Nanobody binding to an archaeal putative adenylyl-sulfate kinase

The surface covered by the nanobody was a helical stretch of the kinase and the loops beside it, a mixture of exposed hydrophobic side chains, charged groups and accessible backbone. All structures and binding effects described here came from computational prediction rather than laboratory measurement.

Target sequence: MRAKHGLLVWITGLAGTGKTLLAEKVYTGLCRQRPNTVHLDGDVMRTILGEHGHSLEDRKKTARIYARLAAALTRQGITVVVSTISLFHEIHAYNAKNNARYVEVLLRVDEEELLRRNKKLLYTRGRNVMGIHQRPEFPKRPALVLENNTRAQLSQNARKILTLSMRK

Starting nanobody: QVQLQESGGGLVQSGGSLRLSCAASRNFPRIKMAGWYRQAPGNQRELVASIISENNTDYVDSVKGRFTISRDIAENTVYLQMNSLNPEDTAVYYCKGAFLLGDDFEGYWGKGTQVTVSS

Structure prediction before any mutation:
Amino acid sequence: MRAKHGLLVWITGLAGTGKTLLAEKVYTGLCRQRPNTVHLDGDVMRTILGEHGHSLEDRKKTARIYARLAAALTRQGITVVVSTISLFHEIHAYNAKNNARYVEVLLRVDEEELLRRNKKLLYTRGRNVMGIHQRPEFPKRPALVLENNTRAQLSQNARKILTLSMRK
Amino acid sequence: QVQLQESGGGLVQSGGSLRLSCAASRNFPRIKMAGWYRQAPGNQRELVASIISENNTDYVDSVKGRFTISRDIAENTVYLQMNSLNPEDTAVYYCKGAFLLGDDFEGYWGKGTQVTVSS
């Protein structure tokens, strides 16, 4: 019996928007109905792939790997939850084209709260030379745009994603 | 190539005041968060004050009530007002600024400025 095409749930946003924690809740919920479900977290995948560089082009290469892997899995009937920054229009376009069922989620957090979540940067190693400035390419047509400032919102957002993901 | 630039250090008598500045180019992205650190000879660099927003500042106990961190967004500059200085405040003071560059936050150090407090 041929497996039905899988689902891609792509959870994206700036660093500190709670992508991983939200994706874990969505993954757990999906597993109850879809035993062939995996979660590909951006940090976990970077470790597996062996330390890619941090330039714009390196980040794009990494994002292309994530998108291609996700599509290869969904074509085999696997449900894939991805939590990643990967804010590139080429990636969003690839995902939409190459996955029969695709739920794209953009997370947002108010700037002040986002800064609080990234406060640890003040305690970690810094650099002496400025990096290249580039504007992020937010999804143009996400299925959901979710505010994720509170624990209550996190739970509500997981339910919204699960509801949309289980529609026929 | 853009770098954070500290200024305002120098020699001051015990009980005196200094105002440190830490600036990035006006053409560079805004400093989103910042910290002032200090390093005395033989010691590790330690965080002295931090600012995330006008309503979210923090200080190490030894400088509370004497030091005030602030930010001028238009000038892309962070300040440390240091009052009631004592010889134990003598150190090289470093600014660390955090910036949103593309889709992630990155932190950068300034070069440091010497503060010397004489008795």
């Amino acid at each position: 019996m041929r497996a039905k095409h899988g689902l891609l749930v792509w959870i994206t946003g700036l660093a500190g928007t709670g992508k991983t924690l939200l994706a874990e809740k969505v993954y757990t919920g999906l597993c109850r109905q879809r035993p062939n479900t995996v979660h590909l977290d951006g940090d976990v995948m970077r470790t597996i792939l062996g330390e890619h560089g941090h330039s714009l082009e390196d980040r794009k290469k990494t994002a292309r790997i994530y998108a291609r892997l996700a599509a290869a899995l969904t074509r085999q009937g696997i449900t894939v939850v991805v939590s990643t920054i990967s804010l590139f229009h080429e990636i969003h376009a690839y995902n939409a084209k190459n996955n029969a069922r695709y739920v794209e989620v953009l997370l947002r957090v108010d700037e002040e709260e986002l800064l609080r979540r990234n406060k640890k940067l003040l305690y970690t190693r810094g650099r002496n030379v400025m990096g290249i400035h580039q504007r992020p390419e937010f999804p143009k047509r996400p299925a959901l745009v979710l505010e994720n400032n509170t624990r209550a919102q996190l739970s509500q957002n997981a339910r919204k994603i699960l509801t949309l993901s289980m529609r026929k | 190539q853009v770098q954070l630039q500290e200024s305002g250090g120098g020699l001051v008598q015990s009980g005196g005041s200094l105002r440190l500045s830490c600036a990035a180019s006006r053409n560079f992205p805004r400093i989103k968060m910042a910290g002032w650190y200090r390093q005395a000879p033989g010691n590790q660099r330690e965080l002295v004050a931090s600012i995330i927003s006008e309503n979210n500042t923090d200080y190490v106990d030894s400088v509370k009530g004497r030091f005030t961190i602030s930010r001028d967004i238009a000038e892309n500059t962070v300040y440390l007002q240091m009052n009631s200085l004592n010889p134990e405040d003598t150190a090289v003071y470093y600014c660390k600024g955090a910036f949103l560059l593309g889709d992630d936050f990155e932190g950068y150090w300034g070069k440091g400025t010497q503060v010397t407090v004489s008795s």

Residues are numbered sequentially along each chain, without an antibody numbering scheme. Each design was made from the working design, the best one so far, and compared with it.

The D103N+G107A variant, with both changes in CDR3, was predicted to bind about as well as the start. N103 gave up the salt bridge to target R59 but lay against target I85 and L87, while A107 preserved a backbone hydrogen bond to target R127. Neither change was kept.

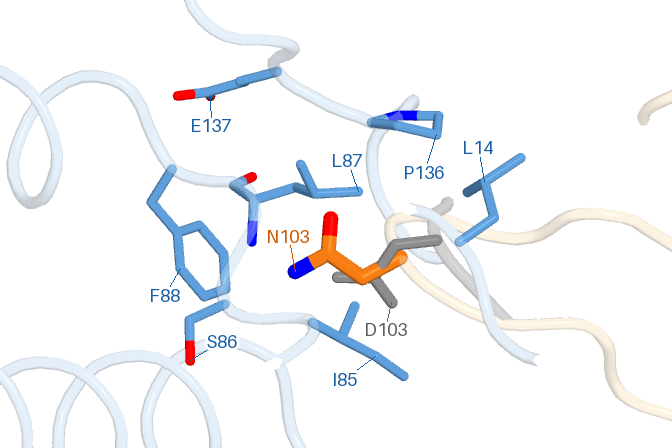
D103N near target I85, L87 and F88, with the old side chain gray, the new one orange and target residues blue. Here and below, any dashes link polar atoms that lie close in one sampled model; some don't hold up in repeat predictions, and the text doesn't count them.

F105L, also in CDR3, tied with the working design in predicted binding. Leucine still touched target L115 and N118 and traded L114 for L121, suggesting that this hydrophobic patch did not strictly require a ring. F105 stayed.

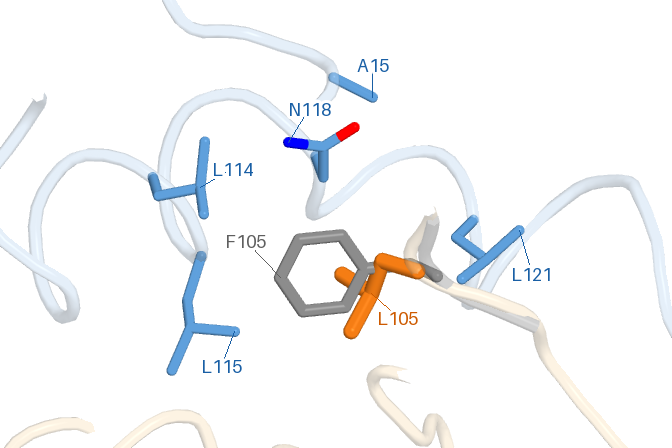
F105L beside target L114, L115, N118 and L121.

The CDR1 variant M33L was modelled as binding better. Methionine had spread across target L115, N118, K119 and L122, whereas leucine touched only the two leucines. Its compact, branched shape may have suited that nonpolar pair, and binder L100 also gained contact with target P136. This became the working design.

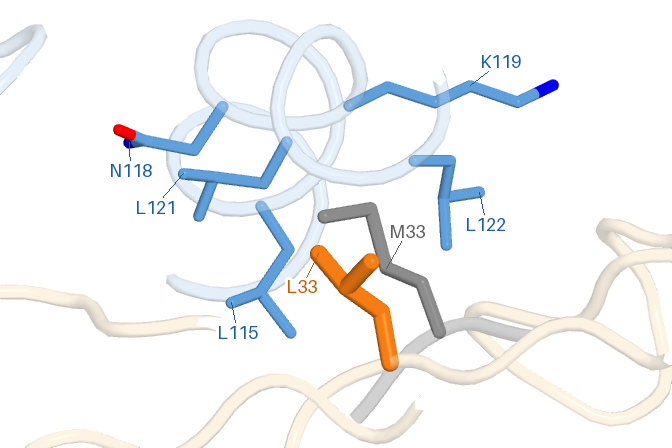
M33L among target L115, N118, K119 and L122.

Against that design, L33Y+G102D was predicted to be a far weaker binder. No reliable complex emerged, so the new contacts were unknown. Tyrosine may have been too large for the site at target L115 and L122, or aspartate may have disturbed the CDR3 backbone bond to target Q134. Both were dropped.

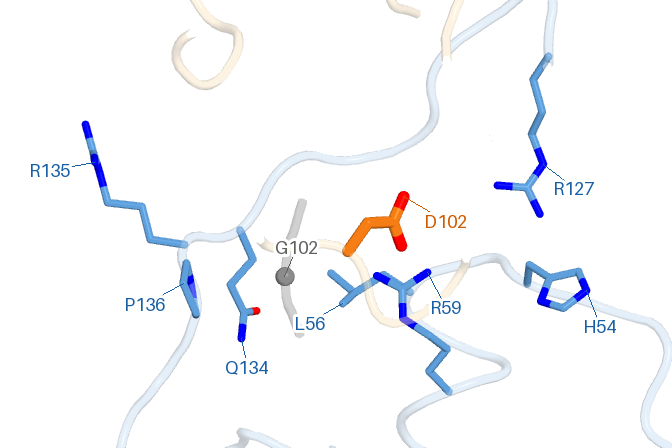
G102D overlaid on the earlier design's pose, near target R59, Q134 and P136.

The F28G+L33M variant, altered twice in CDR1, was expected to bind worse and was set aside. Glycine lost the phenylalanine's contact with target M130, and methionine touched target N118, K119 and L122 but missed L115. This fitted the earlier preference for leucine, although the glycine could also have contributed.

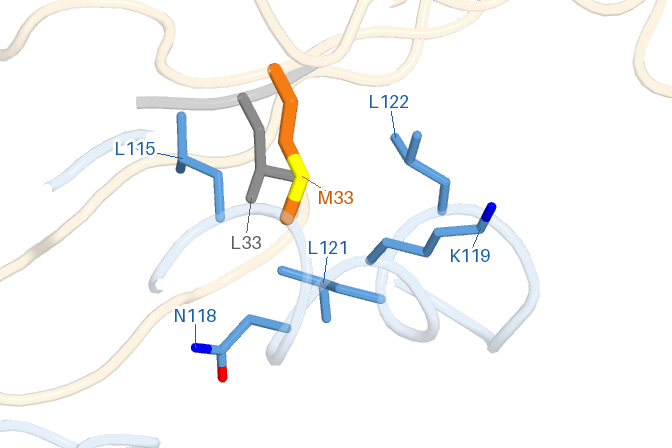
L33M beside target L115, N118, K119 and L122.

For S53D in CDR2, the prediction favored the working design by a wide margin. Serine had formed a hydrogen bond with target E112, and the variant could not be placed with confidence. Repulsion between two neighboring carboxylates was a likely cause, and serine was retained.

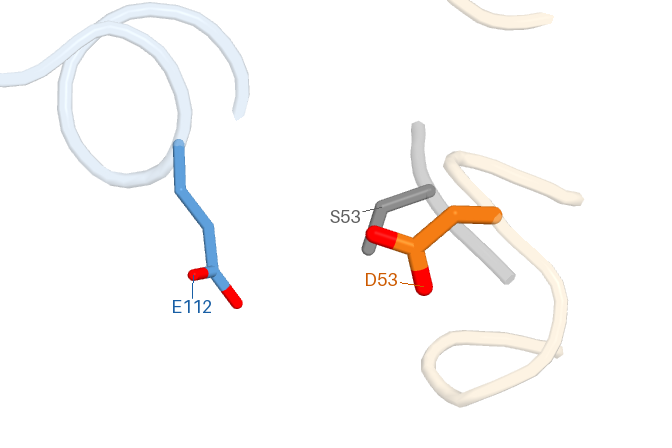
S53D next to target E112.

K32Q+D103E was modelled as binding far worse, with no dependable pose, and was discarded. Glutamine could not replace the salt bridge from CDR1 to target E111. Glutamate kept the charge that had paired with target R59, but its extra length may have fitted poorly against target I85, L87 and F88.

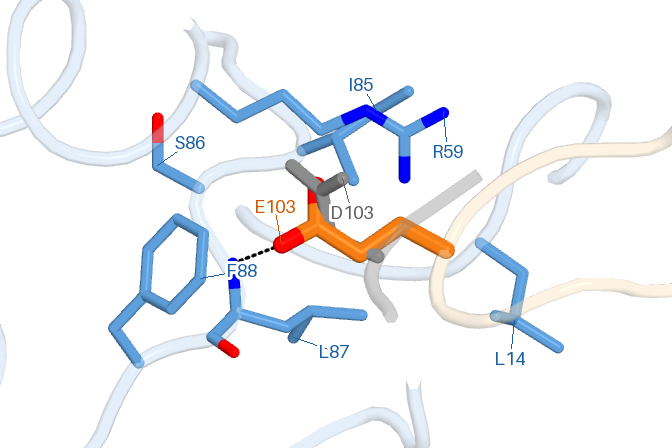
D103E near target R59, I85, L87 and F88.

Compared with the working design, I52M+F105I was also a much weaker binder in the prediction, and was not kept. I52 in CDR2 had rested on target L115, R116 and K119, and F105 on the adjoining patch. Both replacements were hydrophobic, which suggested that shape mattered, though no trustworthy pose showed where the fit suffered.

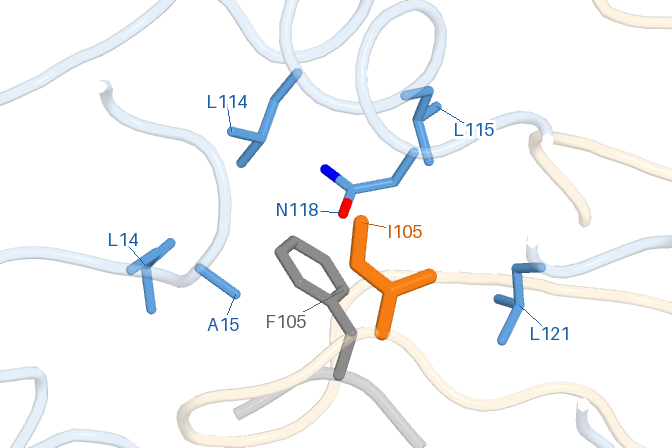
F105I beside target L114, L115, N118 and L121.

The P29H+K96Q variant was predicted to bind far worse and was dropped. In CDR1, P29 had lain against target H133, while K96 in CDR3 had donated hydrogen bonds to the backbone of target L121 and T124. Losing proline's rigidity or lysine's reach could have mattered, but the uncertain model could not distinguish them.

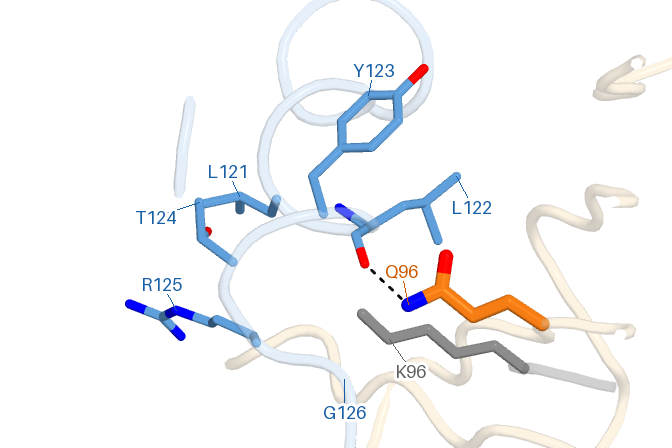
K96Q near target L121, L122 and T124.

F28R+G102H came out level with the working design in computed binding. Arginine lost the contact with target M130. Histidine kept the backbone bond to target Q134, added hydrogen bonds to the backbone of L87 and R135, and touched L56, F88, P136 and E137. Gains and losses may have cancelled, and the working design stood.

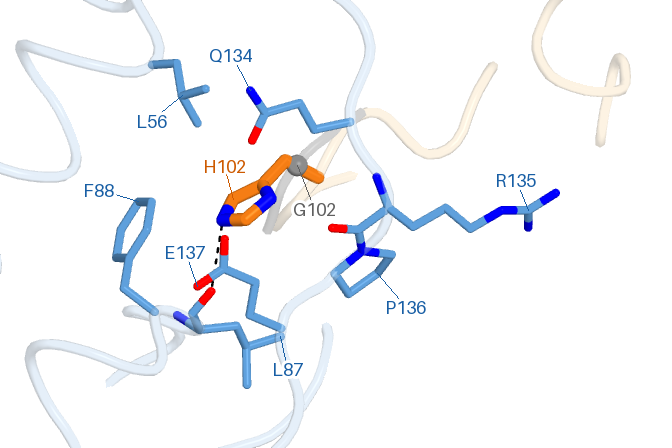
G102H among target L87, F88, Q134, R135 and P136.

The F105M variant was expected to bind worse. Methionine kept target L115, N118 and L121 but lost L114, and binder L100 and D103 shed contacts too. Since leucine had missed L114 without a penalty, methionine's flexibility was perhaps the better explanation. Phenylalanine remained.

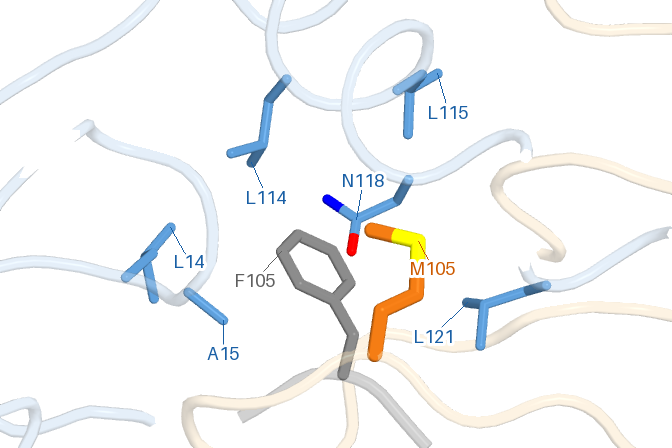
F105M beside target L114, L115, N118 and L121.

Relative to the working design, P29V+G107D was predicted to be a far weaker binder and gave no credible pose. Valine removed the proline that met target H133, and aspartate put a charge where the binder's backbone paired with target R127. Either could have been disruptive, and neither was kept.

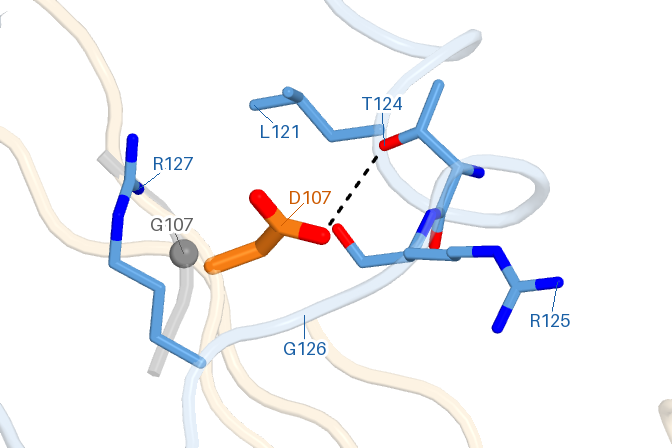
G107D near target L121, T124 and R127.

The CDR3 variant D104E+G107A was predicted to bind better. D104 had only grazed target A15, R59 and I85, while the longer glutamate settled against the positively charged R59. Alanine kept the backbone bond to target R127. The added reach was a plausible benefit, though it was not tested alone, and both changes entered the working design.

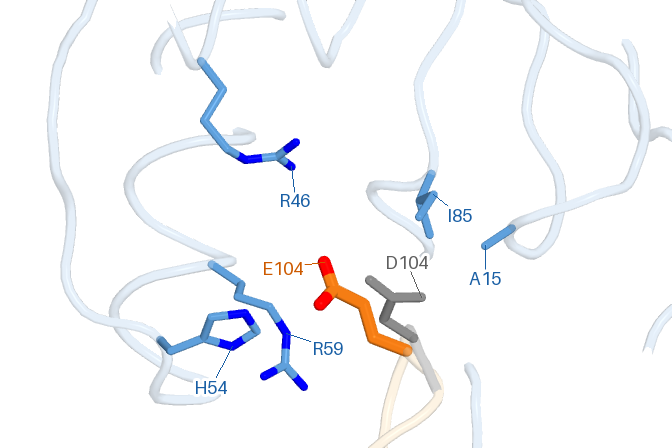
D104E near target R46, R59 and I85.

With A98V+Y108M, again in CDR3, the predicted advantage went to the variant. Valine turned a marginal touch on target L121 into hydrophobic packing. Methionine only brushed target R127 and V129, giving up tyrosine's contact with M130 and its hydrogen bond to the G131 backbone. The contacts alone did not explain the net gain. Both changes were carried forward.

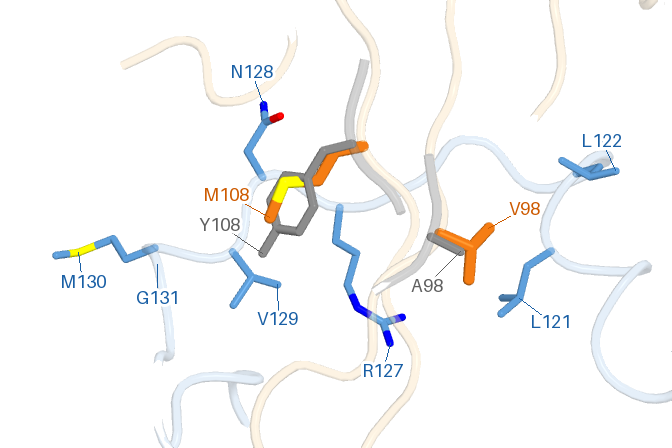
Y108M and A98V near target L121, R127, V129 and M130.

N56D+K96I was modelled as binding better. In CDR2, the previously peripheral position 56 formed a salt bridge with target R116, despite approaching the like charge of E112. Isoleucine gave up lysine's hydrogen bonds to the target backbone but still packed on L122. The new ion pair, a nonpolar partner for L122, or both may have helped, and the two changes were kept.

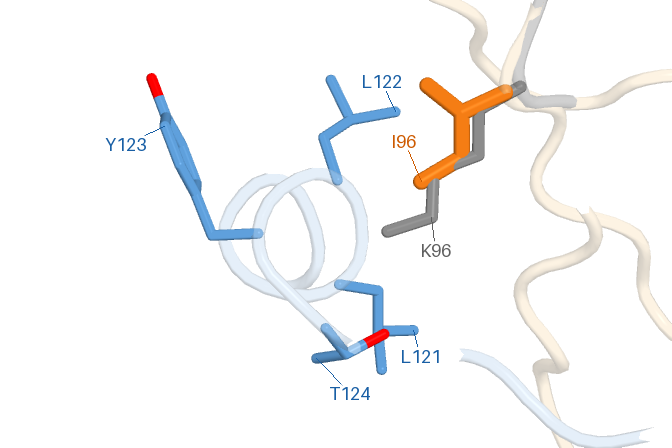
K96I beside target L121, L122, Y123 and T124.

That design was the best overall, with a confidently modelled interface and far better predicted binding than the start. It carried M33L+N56D+K96I+A98V+D104E+G107A+Y108M.

Final nanobody: QVQLQESGGGLVQSGGSLRLSCAASRNFPRIKLAGWYRQAPGNQRELVASIISENDTDYVDSVKGRFTISRDIAENTVYLQMNSLNPEDTAVYYCIGVFLLGDEFEAMWGKGTQVTVSS

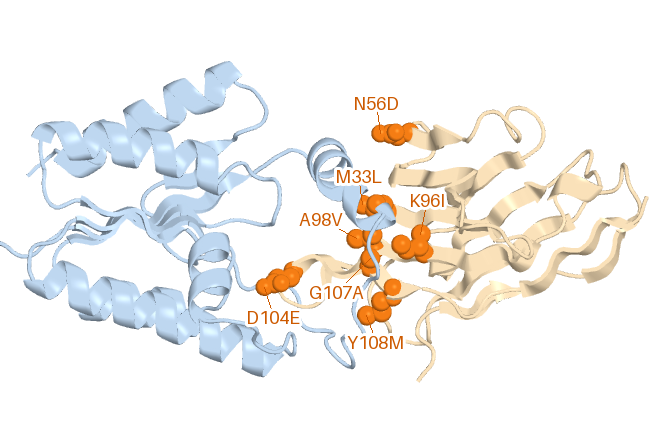
The final complex, with the target pale blue, the binder pale orange and side chains that differ from the start as orange spheres.

Overall, the predictions favored closely fitting hydrophobic side chains over target L114, L115, L121 and L122: leucine at binder position 33, isoleucine at 52 and 96, valine at 98, and phenylalanine at 105, where leucine was tolerated. Around this core they favored complementary charges, with binder K32 meeting target E111, D56 meeting R116, D58 meeting K119, E104 meeting R46, and D103 and E106 meeting R59. Binder S53 offered a neutral hydrogen bond to target E112, P29 rested on H133, and G102 and A107 paired through their backbones with Q134 and R127.

The clearest things to avoid were aspartate at binder position 53 and methionine at 105 or 33. Y33, D102, Q32, E103, M52, I105, H29, V29, Q96 and D107 all appeared in designs predicted to bind far worse, but only in pairs, so each remained a suspect without individual blame.